The target was a cytochrome c domain-containing protein from Pseudomonadota. Its site combined a helical face with a neighbouring loop rich in charged and polar residues.

Target sequence: MKRPPARAMLFVLAAGAALENAAAGDRELGEYLSTECVTCHRASGAAQGIPKITGWPEDQFIAVMNAYKDKQRDNPVMQTIAGRLEAGDIAALAAYFRTQK

Starting antibody Fv: VH: QVQLVQSGAEVKKPGASVKVSCKAFGYTFTDYSIHWVRQAPGQGLEWVGWIQLESGHTNYAQKFQGRVTMTRDTSISTAYMELSRLRSDDTAVYYCARINHYFFGGEFLAYWGQGTMVTVSS VL: DIQMTQSPSSVSASVGDRVTIACRASQSVFMFLNWYQQRPGKAPQLLIYATDDLQSGVPSRFSGSGSGTDFTLTINSLQPEDFATYYCQQDLGASRTFGGGTKLEIK

Co-folded model of the target and the binder:
Amino acid sequence: MKRPPARAMLFVLAAGAALENAAAGDRELGEYLSTECVTCHRASGAAQGIPKITGWPEDQFIAVMNAYKDKQRDNPVMQTIAGRLEAGDIAALAAYFRTQK
Amino acid sequence: QVQLVQSGAEVKKPGASVKVSCKAFGYTFTDYSIHWVRQAPGQGLEWVGWIQLESGHTNYAQKFQGRVTMTRDTSISTAYMELSRLRSDDTAVYYCARINHYFFGGEFLAYWGQGTMVTVSS
Amino acid sequence: DIQMTQSPSSVSASVGDRVTIACRASQSVFMFLNWYQQRPGKAPQLLIYATDDLQSGVPSRFSGSGSGTDFTLTINSLQPEDFATYYCQQDLGASRTFGGGTKLEIK
Repeated sequence: MKRPPARAMLFVLAAGAALENAAAGDRELGEYLSTECVTCHRASGAAQGIPKITGWPEDQFIAVMNAYKDKQRDNPVMQTIAGRLEAGDIAALAAYFRTQK
Repeated sequence: QVQLVQSGAEVKKPGASVKVSCKAFGYTFTDYSIHWVRQAPGQGLEWVGWIQLESGHTNYAQKFQGRVTMTRDTSISTAYMELSRLRSDDTAVYYCARINHYFFGGEFLAYWGQGTMVTVSS
Repeated sequence: DIQMTQSPSSVSASVGDRVTIACRASQSVFMFLNWYQQRPGKAPQLLIYATDDLQSGVPSRFSGSGSGTDFTLTINSLQPEDFATYYCQQDLGASRTFGGGTKLEIK
């Protein structure tokens, strides 16, 4: 399945640091992918004991998702979800959720 | 009300095996993993491993790889831990425990069984 | 495995004292650090999860703090029922490793 097209306007290309822009560019993919997450992980926090994941530092988010992907954390629902995501998808989600409230 | 009830105390000789059971009440058994934690007399807590009860997937501490087997019988809501080739330093209380409802970013052990004393002596 | 080191291994204190217990991880566990209380002859009981969140029914004299590799459990105004051994535990990685424990003895 093709990823949605990046809607970055040409006006955003003025920044010089390519490495910093990689994380910012992934945010649009992260927003697209996040639709599966927010069904359970509501932005307002957990009403049914499901953790709020908005605002997490990127390294924390990536570490937790990789732990699920590698079956090191024992929630089978999250293992299944993380197992379907590639490393780039997890990084994109991390960039998106870091900025959410 | 969540409750974990373990089998009774066991006395074993070196080289034998022991199988401890943990029966769950008050929730849907397969929704949560069961963890096993042991404590030798006068010593601290030592994590042994977990079993995911629907799939049967296990994760064992390196120290116990090759000697521990965790299984379950979902029809009677019971998890098992079997430890083989017992040594005297396996003498410990063995606890089963379940995580809370995945709250607040953690998988912490909120519900504990009463413990099963396993004594390994000649 | 992530190693958890507790200090001190034991402490003696009086009723009403403030006691602190330290826990250090060999690598960052972010906020995934829990504290358990174990009274003599009893199973452990969850006290604090996610560094600083009190489990239901835990008195407010208990608090947790820290992040990354360095964590502290604090008991304000020590009570006789707080005589117990306290364990930290990380729940980030595969091996849910515990600290070695701190035995709190009341003078």

All structures and binding effects here are model predictions, and experiments might show otherwise. Antibody residues carry H: or L: for the heavy or light chain and are numbered sequentially along each; target residues have no prefix.

Initially, H:Ser33, H:His35, H:Trp50 and H:Gln52 surrounded Asp74, and H:Glu107 formed a salt bridge with Arg73. L:Phe30 and L:Phe32 rested against the helical face. Each mutant was compared with the parent sequence, meaning the best design up to that point.

## Mutant 1

H:Tyr102Gln with L:Phe30Leu was predicted to be neutral and was not kept. The glutamine replaced packing against Asn75 with a hydrogen bond from its own backbone. The leucine retained Gln60 but traded Asp59 and Ala63 for Trp56, so gains and losses may have cancelled.

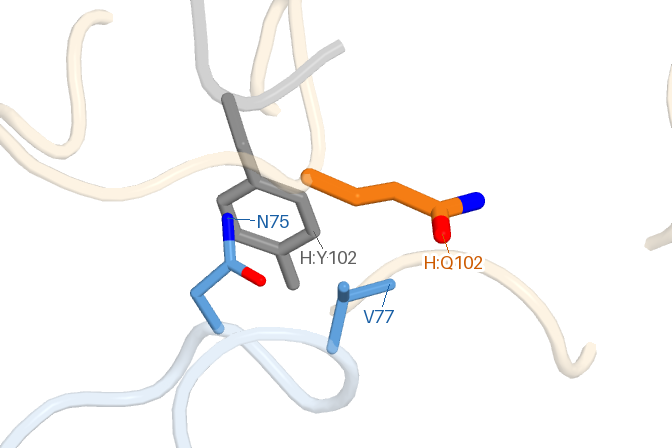
H:Tyr102Gln near Asn75 and Val77, with the old binder overlaid on the new pose (old side chain gray, new orange, target residues blue). In every panel, a dashed line is a polar contact in that particular model; some don't hold up in repeat predictions, and the text doesn't count them.

## Mutant 2

H:Gln52Lys and L:Arg96His made the antibody far less likely to bind, by the model. The original residues had hydrogen-bonded to Gln79 and the backbones of Asp74 and Gln72. No reliable pose emerged, so loss of those bonds remained a conjecture.

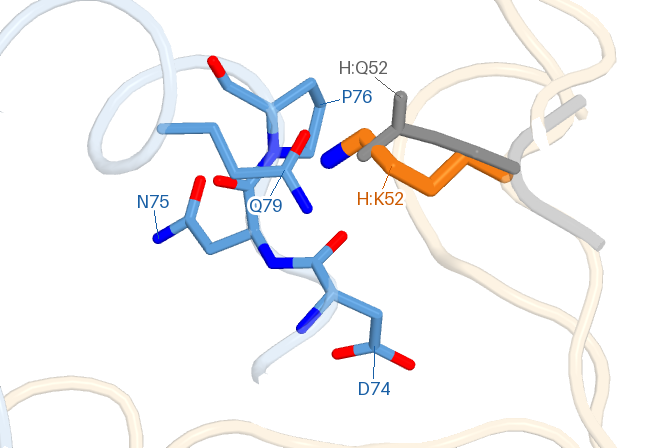
H:Gln52Lys overlaid on the earlier pose, beside Asp74, Pro76 and Gln79.

## Mutant 3

Pairing H:Gln52Thr with H:Phe103Pro was predicted to be severely damaging. The complex could not be placed with confidence. Threonine may have been too short to reach Gln79, while proline removed a ring that had touched Gly49 and could have constrained the antibody loop.

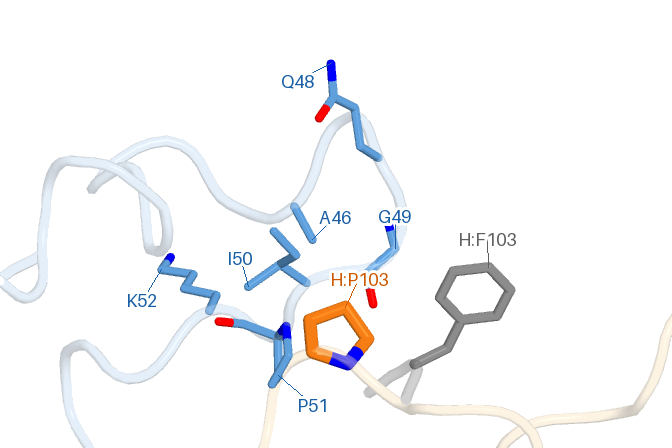
H:Phe103Pro overlaid on the earlier pose, near Gly49 and Pro51.

## Mutant 4

Together, H:Ser33Arg, H:Gln52Trp, H:Glu107Asn and L:Gly93Asn were predicted to be strongly deleterious. Three partners of Asp74 changed at once, two becoming much bulkier, and the charge paired with Arg73 disappeared. Crowding was plausible, though there was no dependable pose to show it.

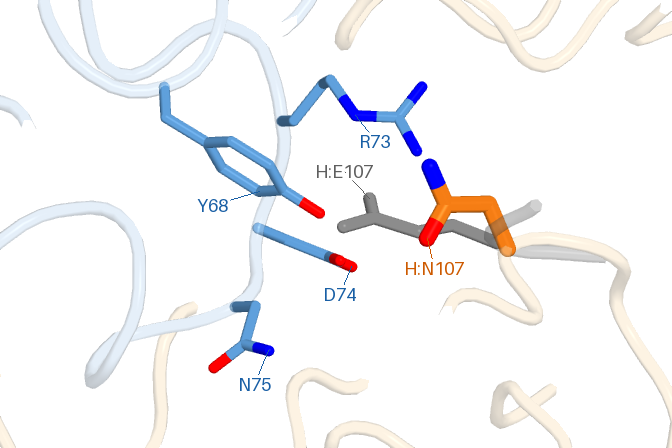
H:Glu107Asn overlaid on the earlier pose, beside Arg73 and Asp74.

## Mutant 5

With H:Tyr102His, H:Glu107Asp and L:Asp91Ile, the model judged binding less likely. The replaced residues had contacted the stretch from Arg73 to Asn75. Shortening one acid and removing another may have left Arg73 poorly partnered, but the new pose was uncertain.

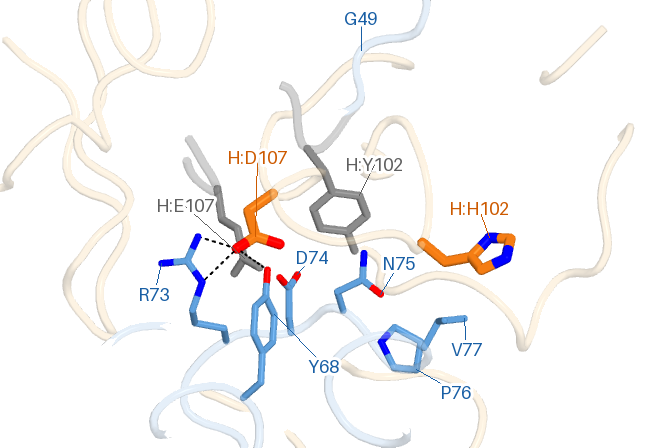
H:Glu107Asp and H:Tyr102His with Arg73, Asp74 and Asn75.

## Mutant 6

The combination of H:Ser33Arg, H:Gly105Trp, L:Met31Asn and L:Ala94Arg was predicted to be highly damaging. No trustworthy pose was found. The serine had bonded to Asp74, the glycine had grazed Pro51, Trp56 and Arg73, and the alanine had met Gln72; large replacements perhaps lacked room.

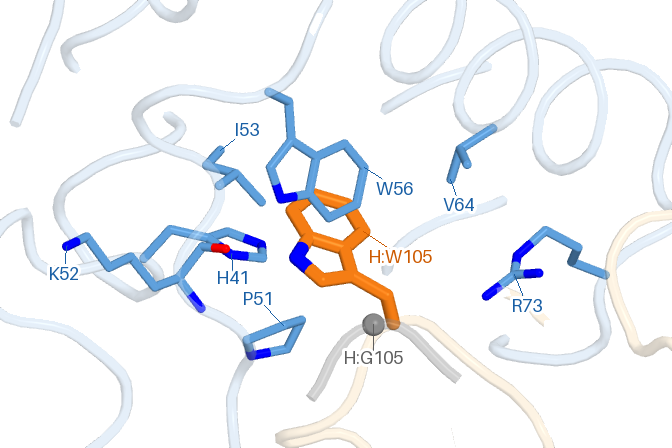
H:Gly105Trp overlaid on the earlier pose, among Pro51, Trp56 and Arg73.

## Mutant 7

H:Tyr32His, H:His57Tyr, L:Met31Ile and L:Gly93Arg were predicted to be beneficial, and this mutant became the parent sequence. Where glycine had only brushed Gln72, L:Arg93 lay against Ala67 and Gln72 and formed a salt bridge with Asp70. H:Tyr57 turned a marginal contact with Lys71 into packing, as suits a flat ring beside lysine's hydrocarbon stem. The other two changes added no contacts, although no single change could be credited.

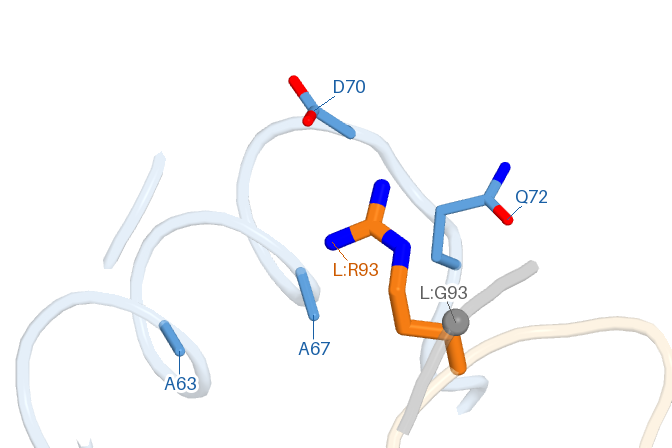
L:Gly93Arg with Ala67, Asp70 and Gln72.

## Mutant 8

A mutant carrying H:Tyr57His, H:Phe103Leu, L:Arg93Leu and L:Arg96Phe was less likely to bind, by the model. In that order, the changes gave up packing on Lys71, packing on Val77, contacts with Ala67 and Asp70, and a hydrogen bond to the Gln72 backbone. Phenylalanine's side chain had no donor to replace that bond.

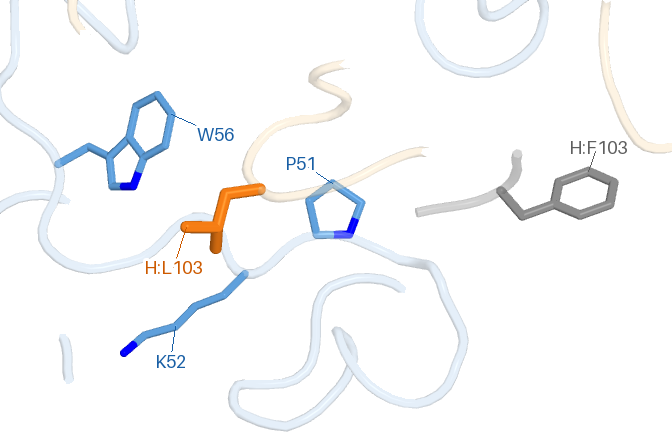
H:Phe103Leu near Pro51, Lys52 and Trp56, with the old binder overlaid on the new pose.

## Mutant 9

H:Glu107Gln plus L:Arg96Tyr was predicted to be advantageous, and both changes entered the parent sequence. Glutamine lost the Arg73 salt bridge but kept its packing there and its bond to the Asp74 backbone. It also removed a negative charge beside Asp74, probably easing repulsion. L:Tyr96 bonded to the backbones of both Gln72 and Asp74, where arginine had reached only the first.

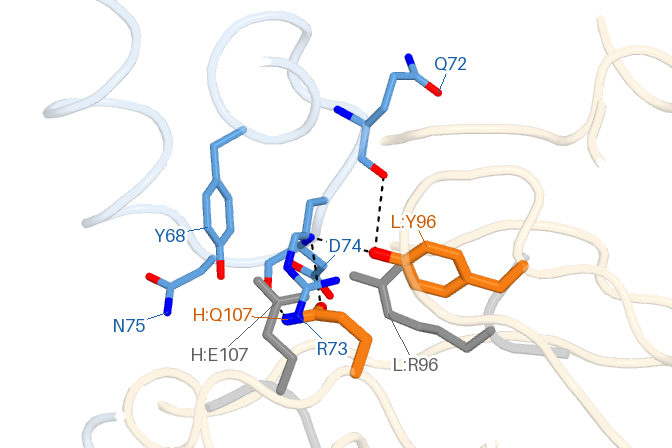
H:Glu107Gln and L:Arg96Tyr with Gln72, Arg73 and Asp74.

## Mutant 10

The prediction for H:Gln52Thr with H:Tyr102Gly was deleterious. Threonine still touched Pro76 but lost the hydrogen bonds to Asp74 and Gln79, suggesting that glutamine's reach mattered. Glycine gave up the tyrosine's contacts from Asp74 to Pro76 and may have loosened the antibody loop.

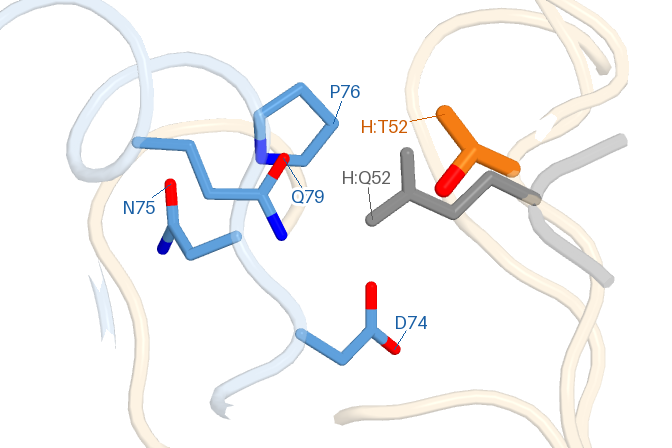
H:Gln52Thr with Asp74, Pro76 and Gln79.

## Mutant 11

H:Ile99Leu, H:Tyr102Ser and H:Phe104Asp made binding more likely, by the model, and were carried forward. Leucine packed against Asp74, which isoleucine had scarcely reached. The other changes surrendered contacts with Asp74 to Pro76 and with Gln48 and Gly49. Meanwhile, H:Phe103 gained packing on Ala46 and a backbone-to-backbone bond with Lys52, and L:Asp91 gained a salt bridge with Arg73. The benefit may therefore have come partly from neighbours settling differently.

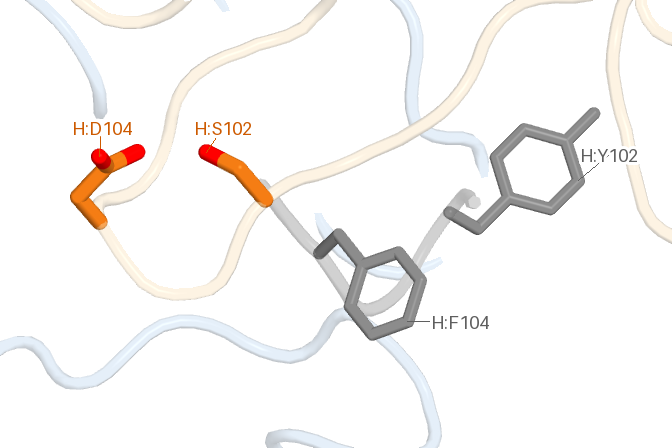
H:Phe104Asp and H:Tyr102Ser, with the old binder overlaid on the new pose and no target residue near enough to draw.

## Mutant 12

Introducing H:Asn59Leu, H:Gly105Tyr and H:Gln107Ala was predicted to be very damaging. These positions lost their hydrogen bonds to Lys71, Arg73 and Asp74, respectively, and H:Phe103 lost its bond to Lys52. New packing by leucine on Gln72 and tyrosine on Pro51 apparently could not compensate.

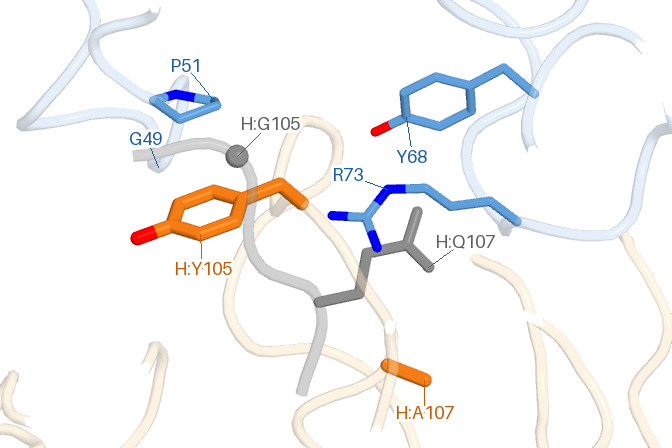
H:Gly105Tyr and H:Gln107Ala near Pro51 and Arg73, with the old binder overlaid on the new pose.

## Mutant 13

H:Leu99Asn, H:Phe103Tyr, H:Asp104Asn and L:Phe32Tyr left the antibody less likely to bind in the model. H:Asn99 gained a hydrogen bond to Asp74, and L:Tyr32 gained one to Gln60. However, H:Tyr103 lost the hold on Ala46 and Lys52, H:His35 its bond to Asp74, and L:Asp91 its salt bridge. The new polar contacts seemed worth less than those displaced.

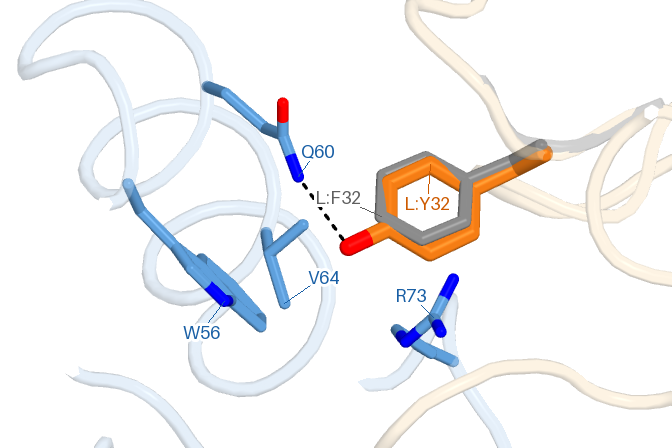
L:Phe32Tyr with Gln60, Val64 and Arg73.

## Mutant 14

For H:Gln52His, H:Gln107Leu and L:Arg93Val, the predicted effect was strongly deleterious. All three preserved their packing, yet the glutamines' hydrogen bonds to Asp74 and Gln79 vanished, as did the Asp70 salt bridge. Packing by H:Tyr57 and L:Leu92 was also lost. Simply filling the space appeared insufficient at this polar loop.

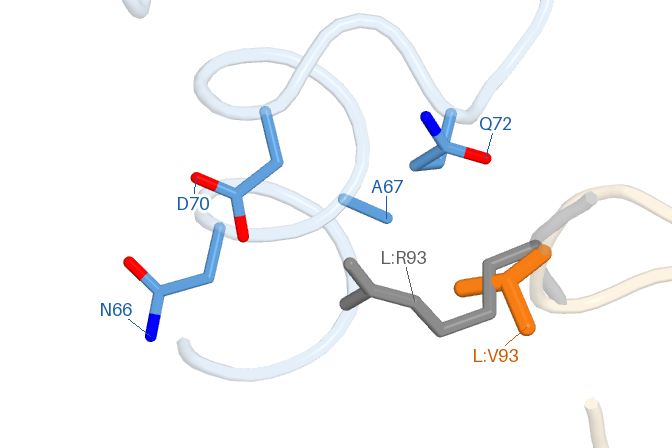
L:Arg93Val with Ala67, Asp70 and Gln72.

## Mutant 15

H:Phe103Ala with L:Arg93Leu was predicted to be tolerated, with no clear gain, so the parent sequence stayed. Alanine kept the Ala46 contact and the backbone bond to Lys52, while leucine still packed on Ala67 and Gln72. This suggested that neither the aromatic ring nor the Asp70 salt bridge was essential.

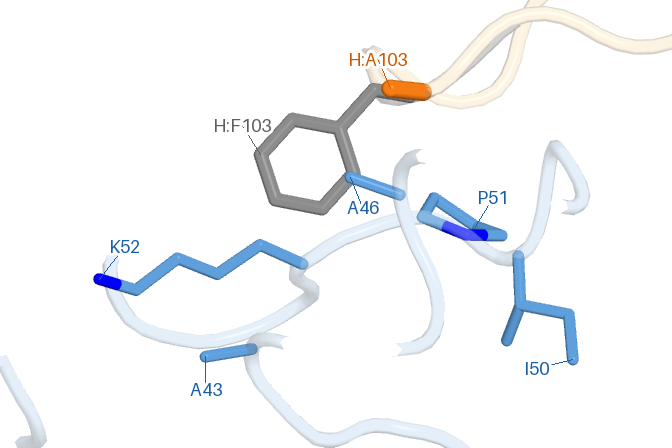
H:Phe103Ala with Ala46, Pro51 and Lys52.

## The resulting design

Mutant 11, which included the changes from mutants 7 and 9, was the best overall and was far more likely to bind than the starting antibody, by the model.

Final sequence: VH: QVQLVQSGAEVKKPGASVKVSCKAFGYTFTDHSIHWVRQAPGQGLEWVGWIQLESGYTNYAQKFQGRVTMTRDTSISTAYMELSRLRSDDTAVYYCARLNHSFDGGQFLAYWGQGTMVTVSS VL: DIQMTQSPSSVSASVGDRVTIACRASQSVFIFLNWYQQRPGKAPQLLIYATDDLQSGVPSRFSGSGSGTDFTLTINSLQPEDFATYYCQQDLRASYTFGGGTKLEIK

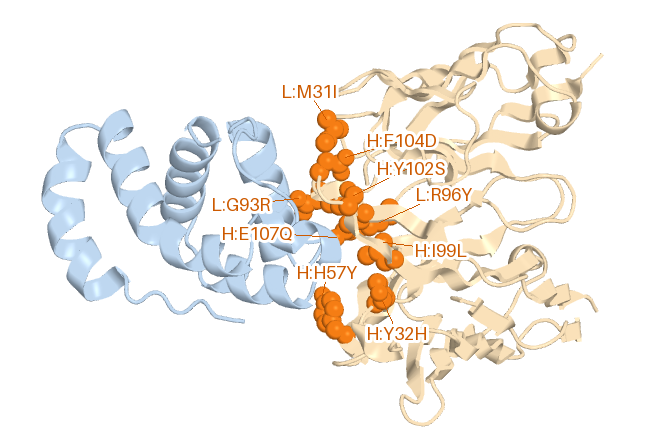
The final complex, with the target pale blue, the antibody pale orange and side chains differing from the start as orange spheres.

The predictions favored an interface centred on the loop from Lys71 to Asp74. Around Asp74, they preferred hydrogen-bonding side chains at H:Ser33, H:His35, H:Gln52, H:Gln107 and L:Tyr96, backed by hydrophobic packing from H:Trp50 and H:Leu99. Arg73 was served by acidic L:Asp91 and the backbone of H:Gly105, and Lys71 by aromatic H:Tyr57 and polar H:Asn59.

The helical face suited hydrophobic L:Phe30, L:Phe32 and L:Leu92, plus a side chain at L:93 able to pack on Ala67 and Gln72. At H:103, the backbone bond seemed to matter more than the ring. Because changes always came in groups, the cautions are inferences: avoid bulk at H:33 and H:105, a negative charge at H:107, and replacements for H:Gln52 or H:Gln107 that sacrifice their hydrogen bonds.